User: Which surface does this minibinder cover on its target, ATP synthase subunit delta from an Acidobacteriota bacterium?

Target: MDPQFIIEVATLAVIANRYAKALVDVSLKLGQQERVGKELNRFEELLSQNKELSSFYANPAIPLAKKRDATSEILAKLGFCNTTSNFIFILIDKHRINYFPEIRRAFQQEMNERLGIIQAEITTAFEVDHETKKRLEEKLAGLTGKKVFLKFNLSSALIGGVITRIGDTIYDGSIRQQLELIRARLSSD

Starting binder: MSPPGSPAARRRLRALLEMVDRMRRRVRAIRRRLRARGRPRQLRRLERYYRRFKAAVRAGGDEYLLLRRLIMLKIVARELEAELDAS

In silico complex, binder last:
Amino acid sequence: MDPQFIIEVATLAVIANRYAKALVDVSLKLGQQERVGKELNRFEELLSQNKELSSFYANPAIPLAKKRDATSEILAKLGFCNTTSNFIFILIDKHRINYFPEIRRAFQQEMNERLGIIQAEITTAFEVDHETKKRLEEKLAGLTGKKVFLKFNLSSALIGGVITRIGDTIYDGSIRQQLELIRARLSSD
Amino acid sequence: MSPPGSPAARRRLRALLEMVDRMRRRVRAIRRRLRARGRPRQLRRLERYYRRFKAAVRAGGDEYLLLRRLIMLKIVARELEAELDAS
């Protein structure tokens, strides 16, 4: 592994967290956290779906004034609130717009931490009905003291109904233990 | 969107004013630490962003500009605090 690459990855994470935490602070204080989160997702989708736009932002030969003008037009059409709009313009002015995906992920992670939310994805071979999902979320919430949202994915490629993946937000041993118990129950035959 | 003078608009204004006051106190604390450690470049950076923030507060009536300067100053403050904590 190139030492320069390792330093660049660590620096990116530090930068993303600083920007994200500042936005989380303001969003929570203004009660705009849900709206800001949705708007960040929409902007990331726009960037991912429009490679020319991503290249436009990445191009150092394009003056900041042109980047700001294009962004103003885009954000007006999307109807973003002042908090999100100001944040995106800050990223442009500070030459951090290329880090937008990392900053959005850091925003989500910090917001979940501040709100006491655990989000996890679970893949099973069997469809999990709404009541089973709800019972598991309630049980895990009681064990962790946090709000738990589980997204279940069905994969017919699995054999034996095994829970194959707990999302990166689950490092709590009690959550892992409860998922193992449910996996064992689903696998009993 | 809340109309001017609505309960929601008043809550947002109060939240903004509280953030401004908290930010002023935070800047004073960072300034003291930077002076104590002899960090003149970092101190000049802090004061540049703080002046922009104060100008937005003094101008009044432009929530958009105030939010931008507040968010930017929060980012700079976090950077400086992290550097002070690491040294």

Expert: It covers a helical surface where the target's Tyr19, Ala22, Val26, Leu30 and Ile90 lie among polar groups, including Arg18, Asp25, Lys29, Asn86 and Lys94. The binder's third helix supplies most contacts. All structures and outcomes here are computed, not measured.

User: What does phenylalanine in place of Ala15 do in the binder's first helix?

Expert: It ranks lower than the start. Alanine rests against the target's Lys29, whereas phenylalanine meets the target's Glu52 with the binder repositioned. The ring may not fit the original site.

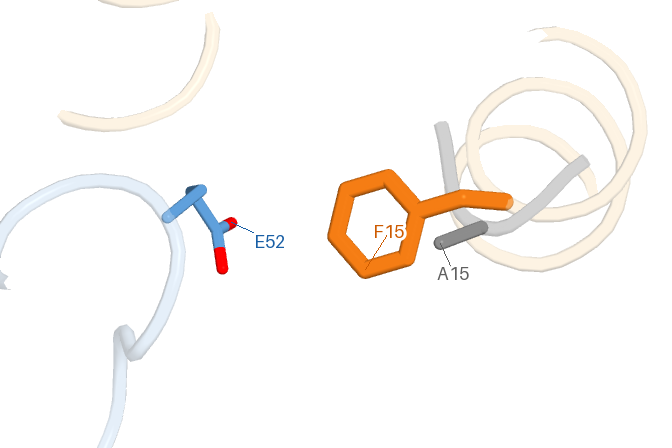
Phenylalanine (orange) in place of Ala15 (gray), with target Glu52 (blue) and the old binder overlaid on the new pose. Only one of the repeated predictions is pictured each time, with dashes for its possible hydrogen bonds; the text follows the consensus of the predictions, so the two can differ.

User: And tryptophan in place of Ile75, in the third helix?

Expert: Computed binding goes down sharply. Isoleucine fits against the target's Tyr19 and Ala22; with tryptophan, the binder has no reliable placement, possibly because the ring is too bulky.

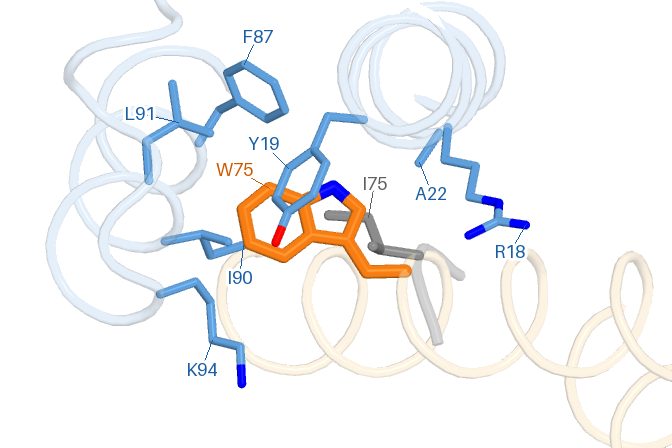
Tryptophan in place of Ile75, overlaid on the earlier pose near target Tyr19 and Ala22.

User: What about serine in place of Met1?

Expert: The change is predicted to be neutral and is not kept. Neither residue makes lasting contact with the target from this binder loop.

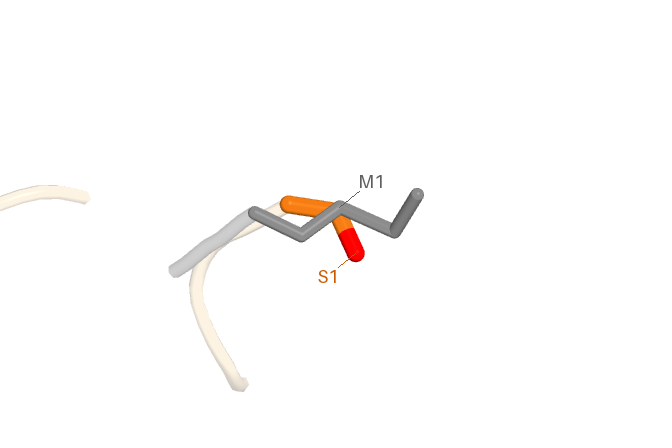
Serine in place of Met1, with no target residue nearby.

User: Lysine in place of Arg68, in the third helix?

Expert: The calculation disfavors it. Arginine hydrogen-bonds to the target's Asn86 and lies against its Phe89 and Ile90. Lysine leaves the pose uncertain, suggesting that charge alone cannot replace arginine's reach and flat, hydrogen-bonding tip.

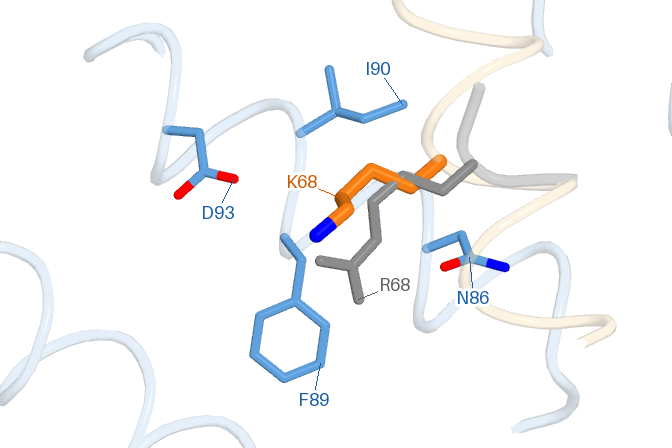
Lysine in place of Arg68, overlaid on the earlier pose near target Asn86, Phe89 and Ile90.

User: How does glycine in place of Ala82 fare?

Expert: It ranks higher and becomes the running best. Either residue only grazes the target's Arg18 from the third helix. Elsewhere, binder Lys74 gains contact with target Ala22, binder Arg78 nears the like-charged target Lys21, and binder Leu67 loses target Asn82. These shifts do not clearly explain the gain.

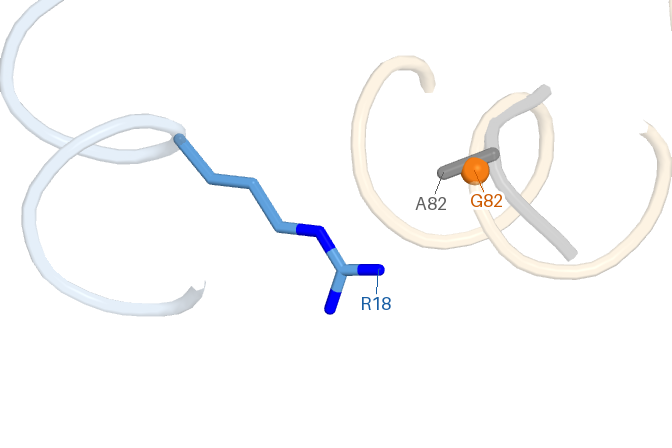
Glycine in place of Ala82, beside target Arg18.

User: With Gly82 kept, what about leucine in place of Tyr49, in the second helix?

Expert: Computed binding is about the same, so the running best stays. Tyrosine's hydrogen bond to the target's Lys94 disappears, while binder Ile75 picks up target Arg18. That bond appears dispensable.

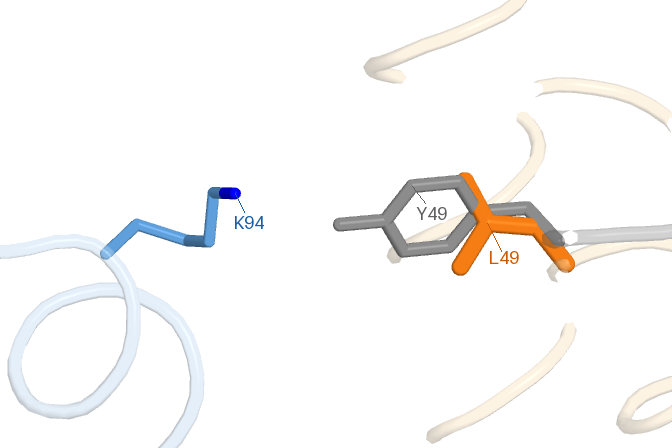
Leucine in place of Tyr49, beside target Lys94.

User: Lysine in place of Arg78, in the third helix?

Expert: This is predicted to be strongly deleterious. Arginine lies against the target's Arg18 and Lys21 and forms a salt bridge with its Asp25. With lysine the binder docks differently, engaging the target's Glu45 and Gln49. Perhaps the shorter side chain cannot maintain the original contacts.

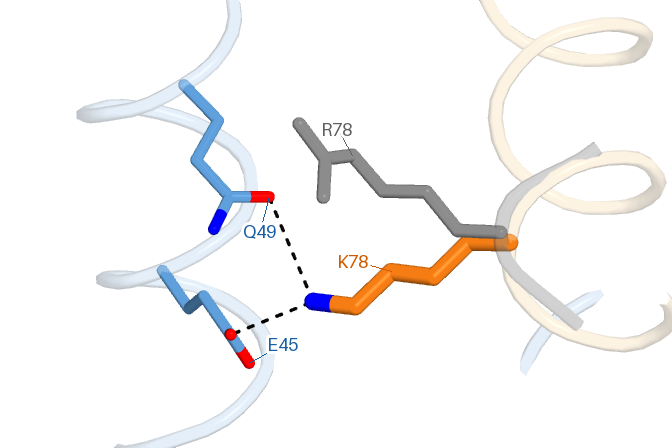
Lysine in place of Arg78, with target Glu45 and Gln49 and the old binder overlaid on the new pose.

User: Glutamine in place of Leu16, in the first helix?

Expert: Computed binding goes down. Leucine touches the target's Leu30, but glutamine finds no steady partner and the pose changes. That hydrophobic contact may help position the helix.

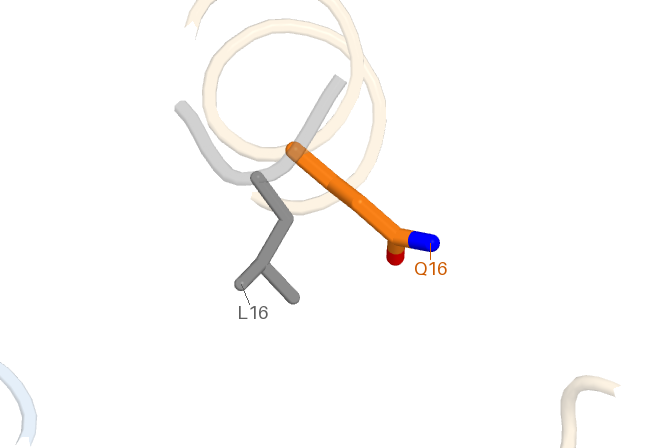
Glutamine in place of Leu16, with the old binder overlaid on the new pose.

User: What happens with phenylalanine in place of Ile75?

Expert: It ranks far lower than the running best. Isoleucine's contact with the target's Tyr19 gives way to an uncertain pose, as with tryptophan. The site seems poorly shaped for aromatic rings.

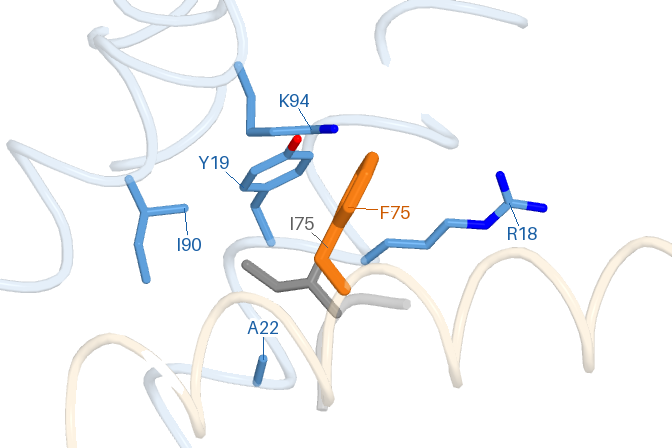
Phenylalanine in place of Ile75, overlaid on the earlier pose near target Tyr19 and Ala22.

User: And lysine in place of Arg68, now alongside Gly82?

Expert: In this trial it is predicted to impair binding severely. Arginine's contacts with the target's Asn86, Phe89 and Ile90 again yield to an unsettled pose, reinforcing the inference that more than charge matters.

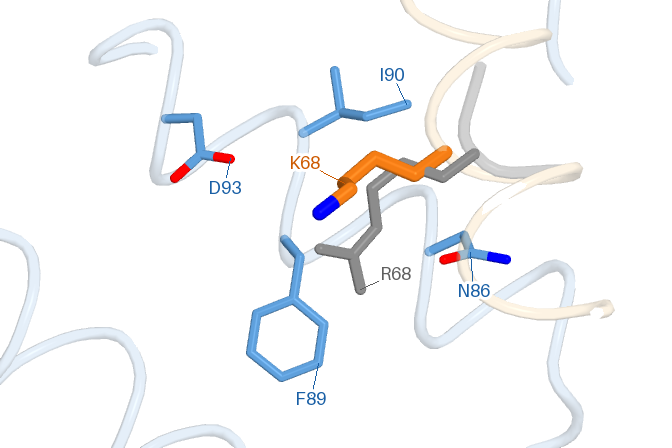
Lysine in place of Arg68, superimposed on the earlier pose beside target Asn86, Phe89 and Ile90.

User: Arginine in place of Lys74, in the third helix?

Expert: The calculation strongly disfavors it. Both residues form a salt bridge with the target's Asp25, but only lysine also lies against the target's Ala22 and Val26. Losing that nonpolar contact may account for the drop.

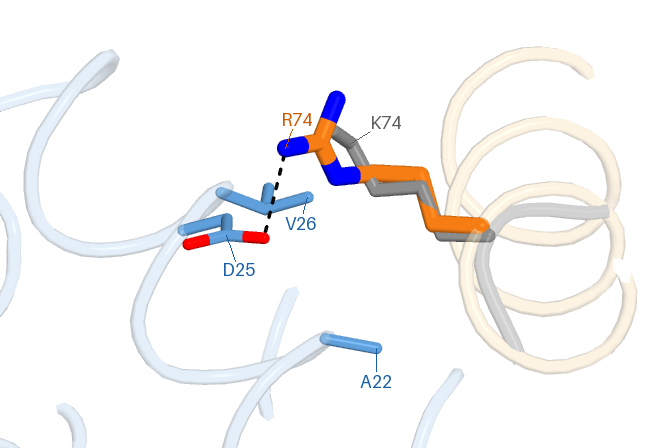
Arginine in place of Lys74, beside target Ala22, Asp25 and Val26.

User: Then phenylalanine in place of Lys74?

Expert: It ranks lower. The ring retains contact with the target's Ala22, Asp25 and Val26 but cannot form the salt bridge. Binder Ile75 gains target Ala22, and binder Arg78 loses target Arg18. Lysine seems to suit this position by supplying both packing and charge.

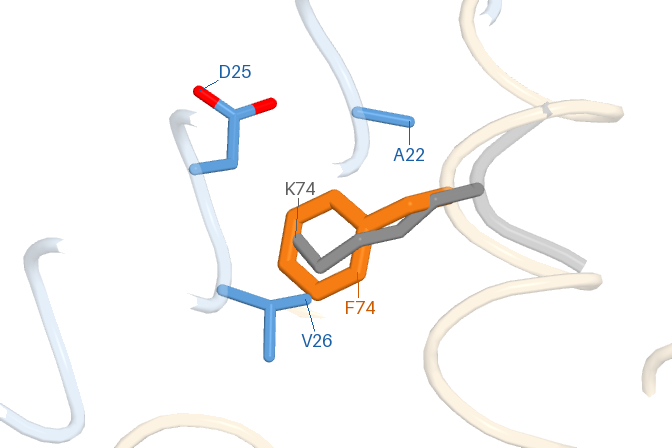
Phenylalanine in place of Lys74, beside target Ala22, Asp25 and Val26.

User: What of glutamine in place of Ile75?

Expert: Computed binding falls steeply. Where isoleucine meets the target's Tyr19, glutamine gives no dependable pose. Bulk alone cannot explain all three replacements, so the site probably needs both compact shape and hydrophobicity.

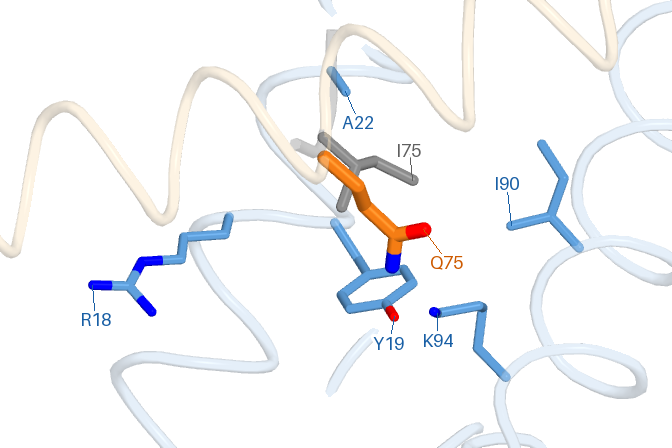
Glutamine in place of Ile75, overlaid on the earlier pose near target Tyr19 and Ala22.

User: Aspartate in place of Tyr64, in the third helix?

Expert: The change is predicted to be beneficial and joins Gly82 in the running best. The backbone hydrogen bond to the target's Asn86 survives, while tyrosine's packing against target Asn82 and Asn86 goes, as does binder Arg68's contact with target Phe89. The ring appears unnecessary, but the contacts leave the gain unexplained.

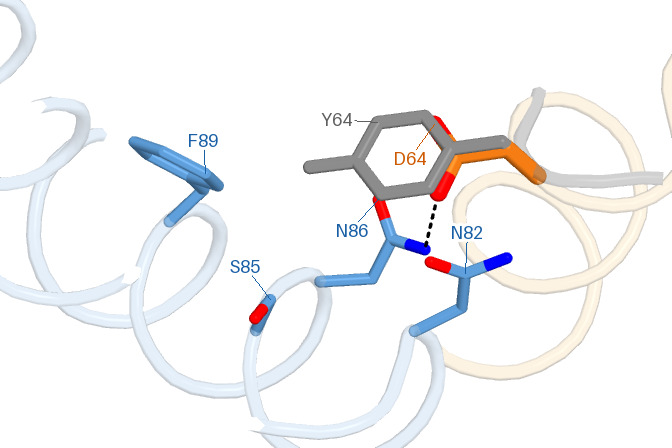
Aspartate in place of Tyr64, beside target Asn82, Asn86 and Phe89.

User: Lysine in place of Leu67, one turn along?

Expert: It ranks far lower. Leucine sits against the target's Asn82, whereas lysine leaves the binder without a clear placement. Partly burying a charge there may be costly.

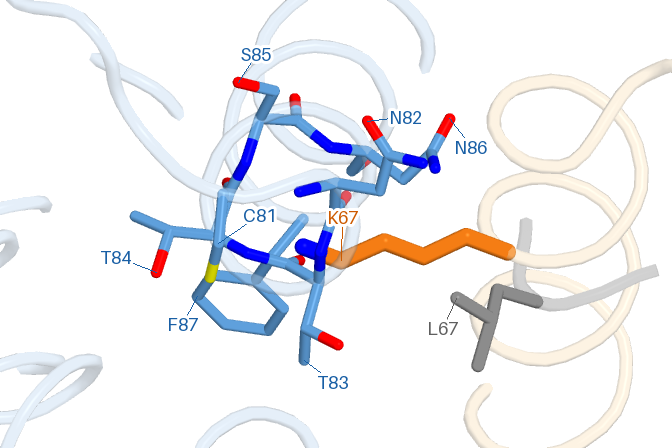
Lysine in place of Leu67, overlaid on the earlier pose near target Asn82 and Thr83.

User: And tyrosine in place of Arg78?

Expert: It is predicted to improve binding and is kept. Tyrosine lies against the target's Arg18, Lys21, Ala22 and Asp25, trading the salt bridge to Asp25 for a hydrogen bond. Binder Arg26 now pairs with that aspartate, and binder Arg68 regains target Phe89. Unlike arginine or lysine, the neutral ring plausibly fills the site without repelling the target's Lys21 and Arg114.

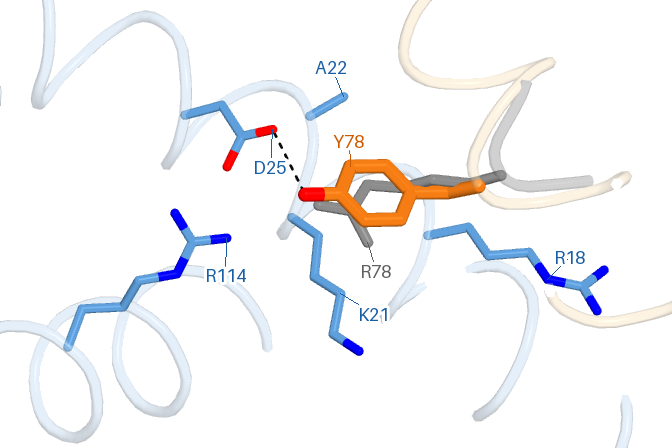
Tyrosine in place of Arg78, beside target Arg18, Lys21, Ala22, Asp25 and Arg114.

User: Which design is best overall?

Expert: The binder carrying Gly82, Asp64 and Tyr78 ranks far higher than the start, with a confidently predicted interface.

Final binder: MSPPGSPAARRRLRALLEMVDRMRRRVRAIRRRLRARGRPRQLRRLERYYRRFKAAVRAGGDEDLLLRRLIMLKIVAYELEGELDAS

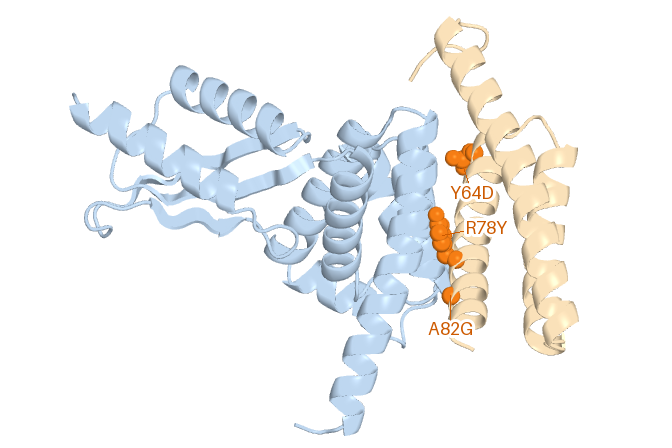
The final complex, with the target pale blue, the binder pale orange and side chains that differ from the start as orange spheres.

User: What does this target want from a binder?

Expert: The predictions favor a third helix with aliphatic side chains at binder positions 67 and 75, arginine at 68 against the target's Asn86 and Ile90, and lysine at 74 combining packing with a salt bridge to target Asp25. At binder position 78 they favor a neutral, hydrogen-bonding ring, and they prefer Asp64 and Gly82 for unclear reasons. The binder's Met19, Ile71 and Met72 cover hydrophobic target surface, though no trial tests them.

In the binder, the calculation disfavors aromatic rings at 15 and 75, glutamine at 16 and 75, and lysine at 67. It also argues against treating arginine and lysine as interchangeable at 68, 74 or 78.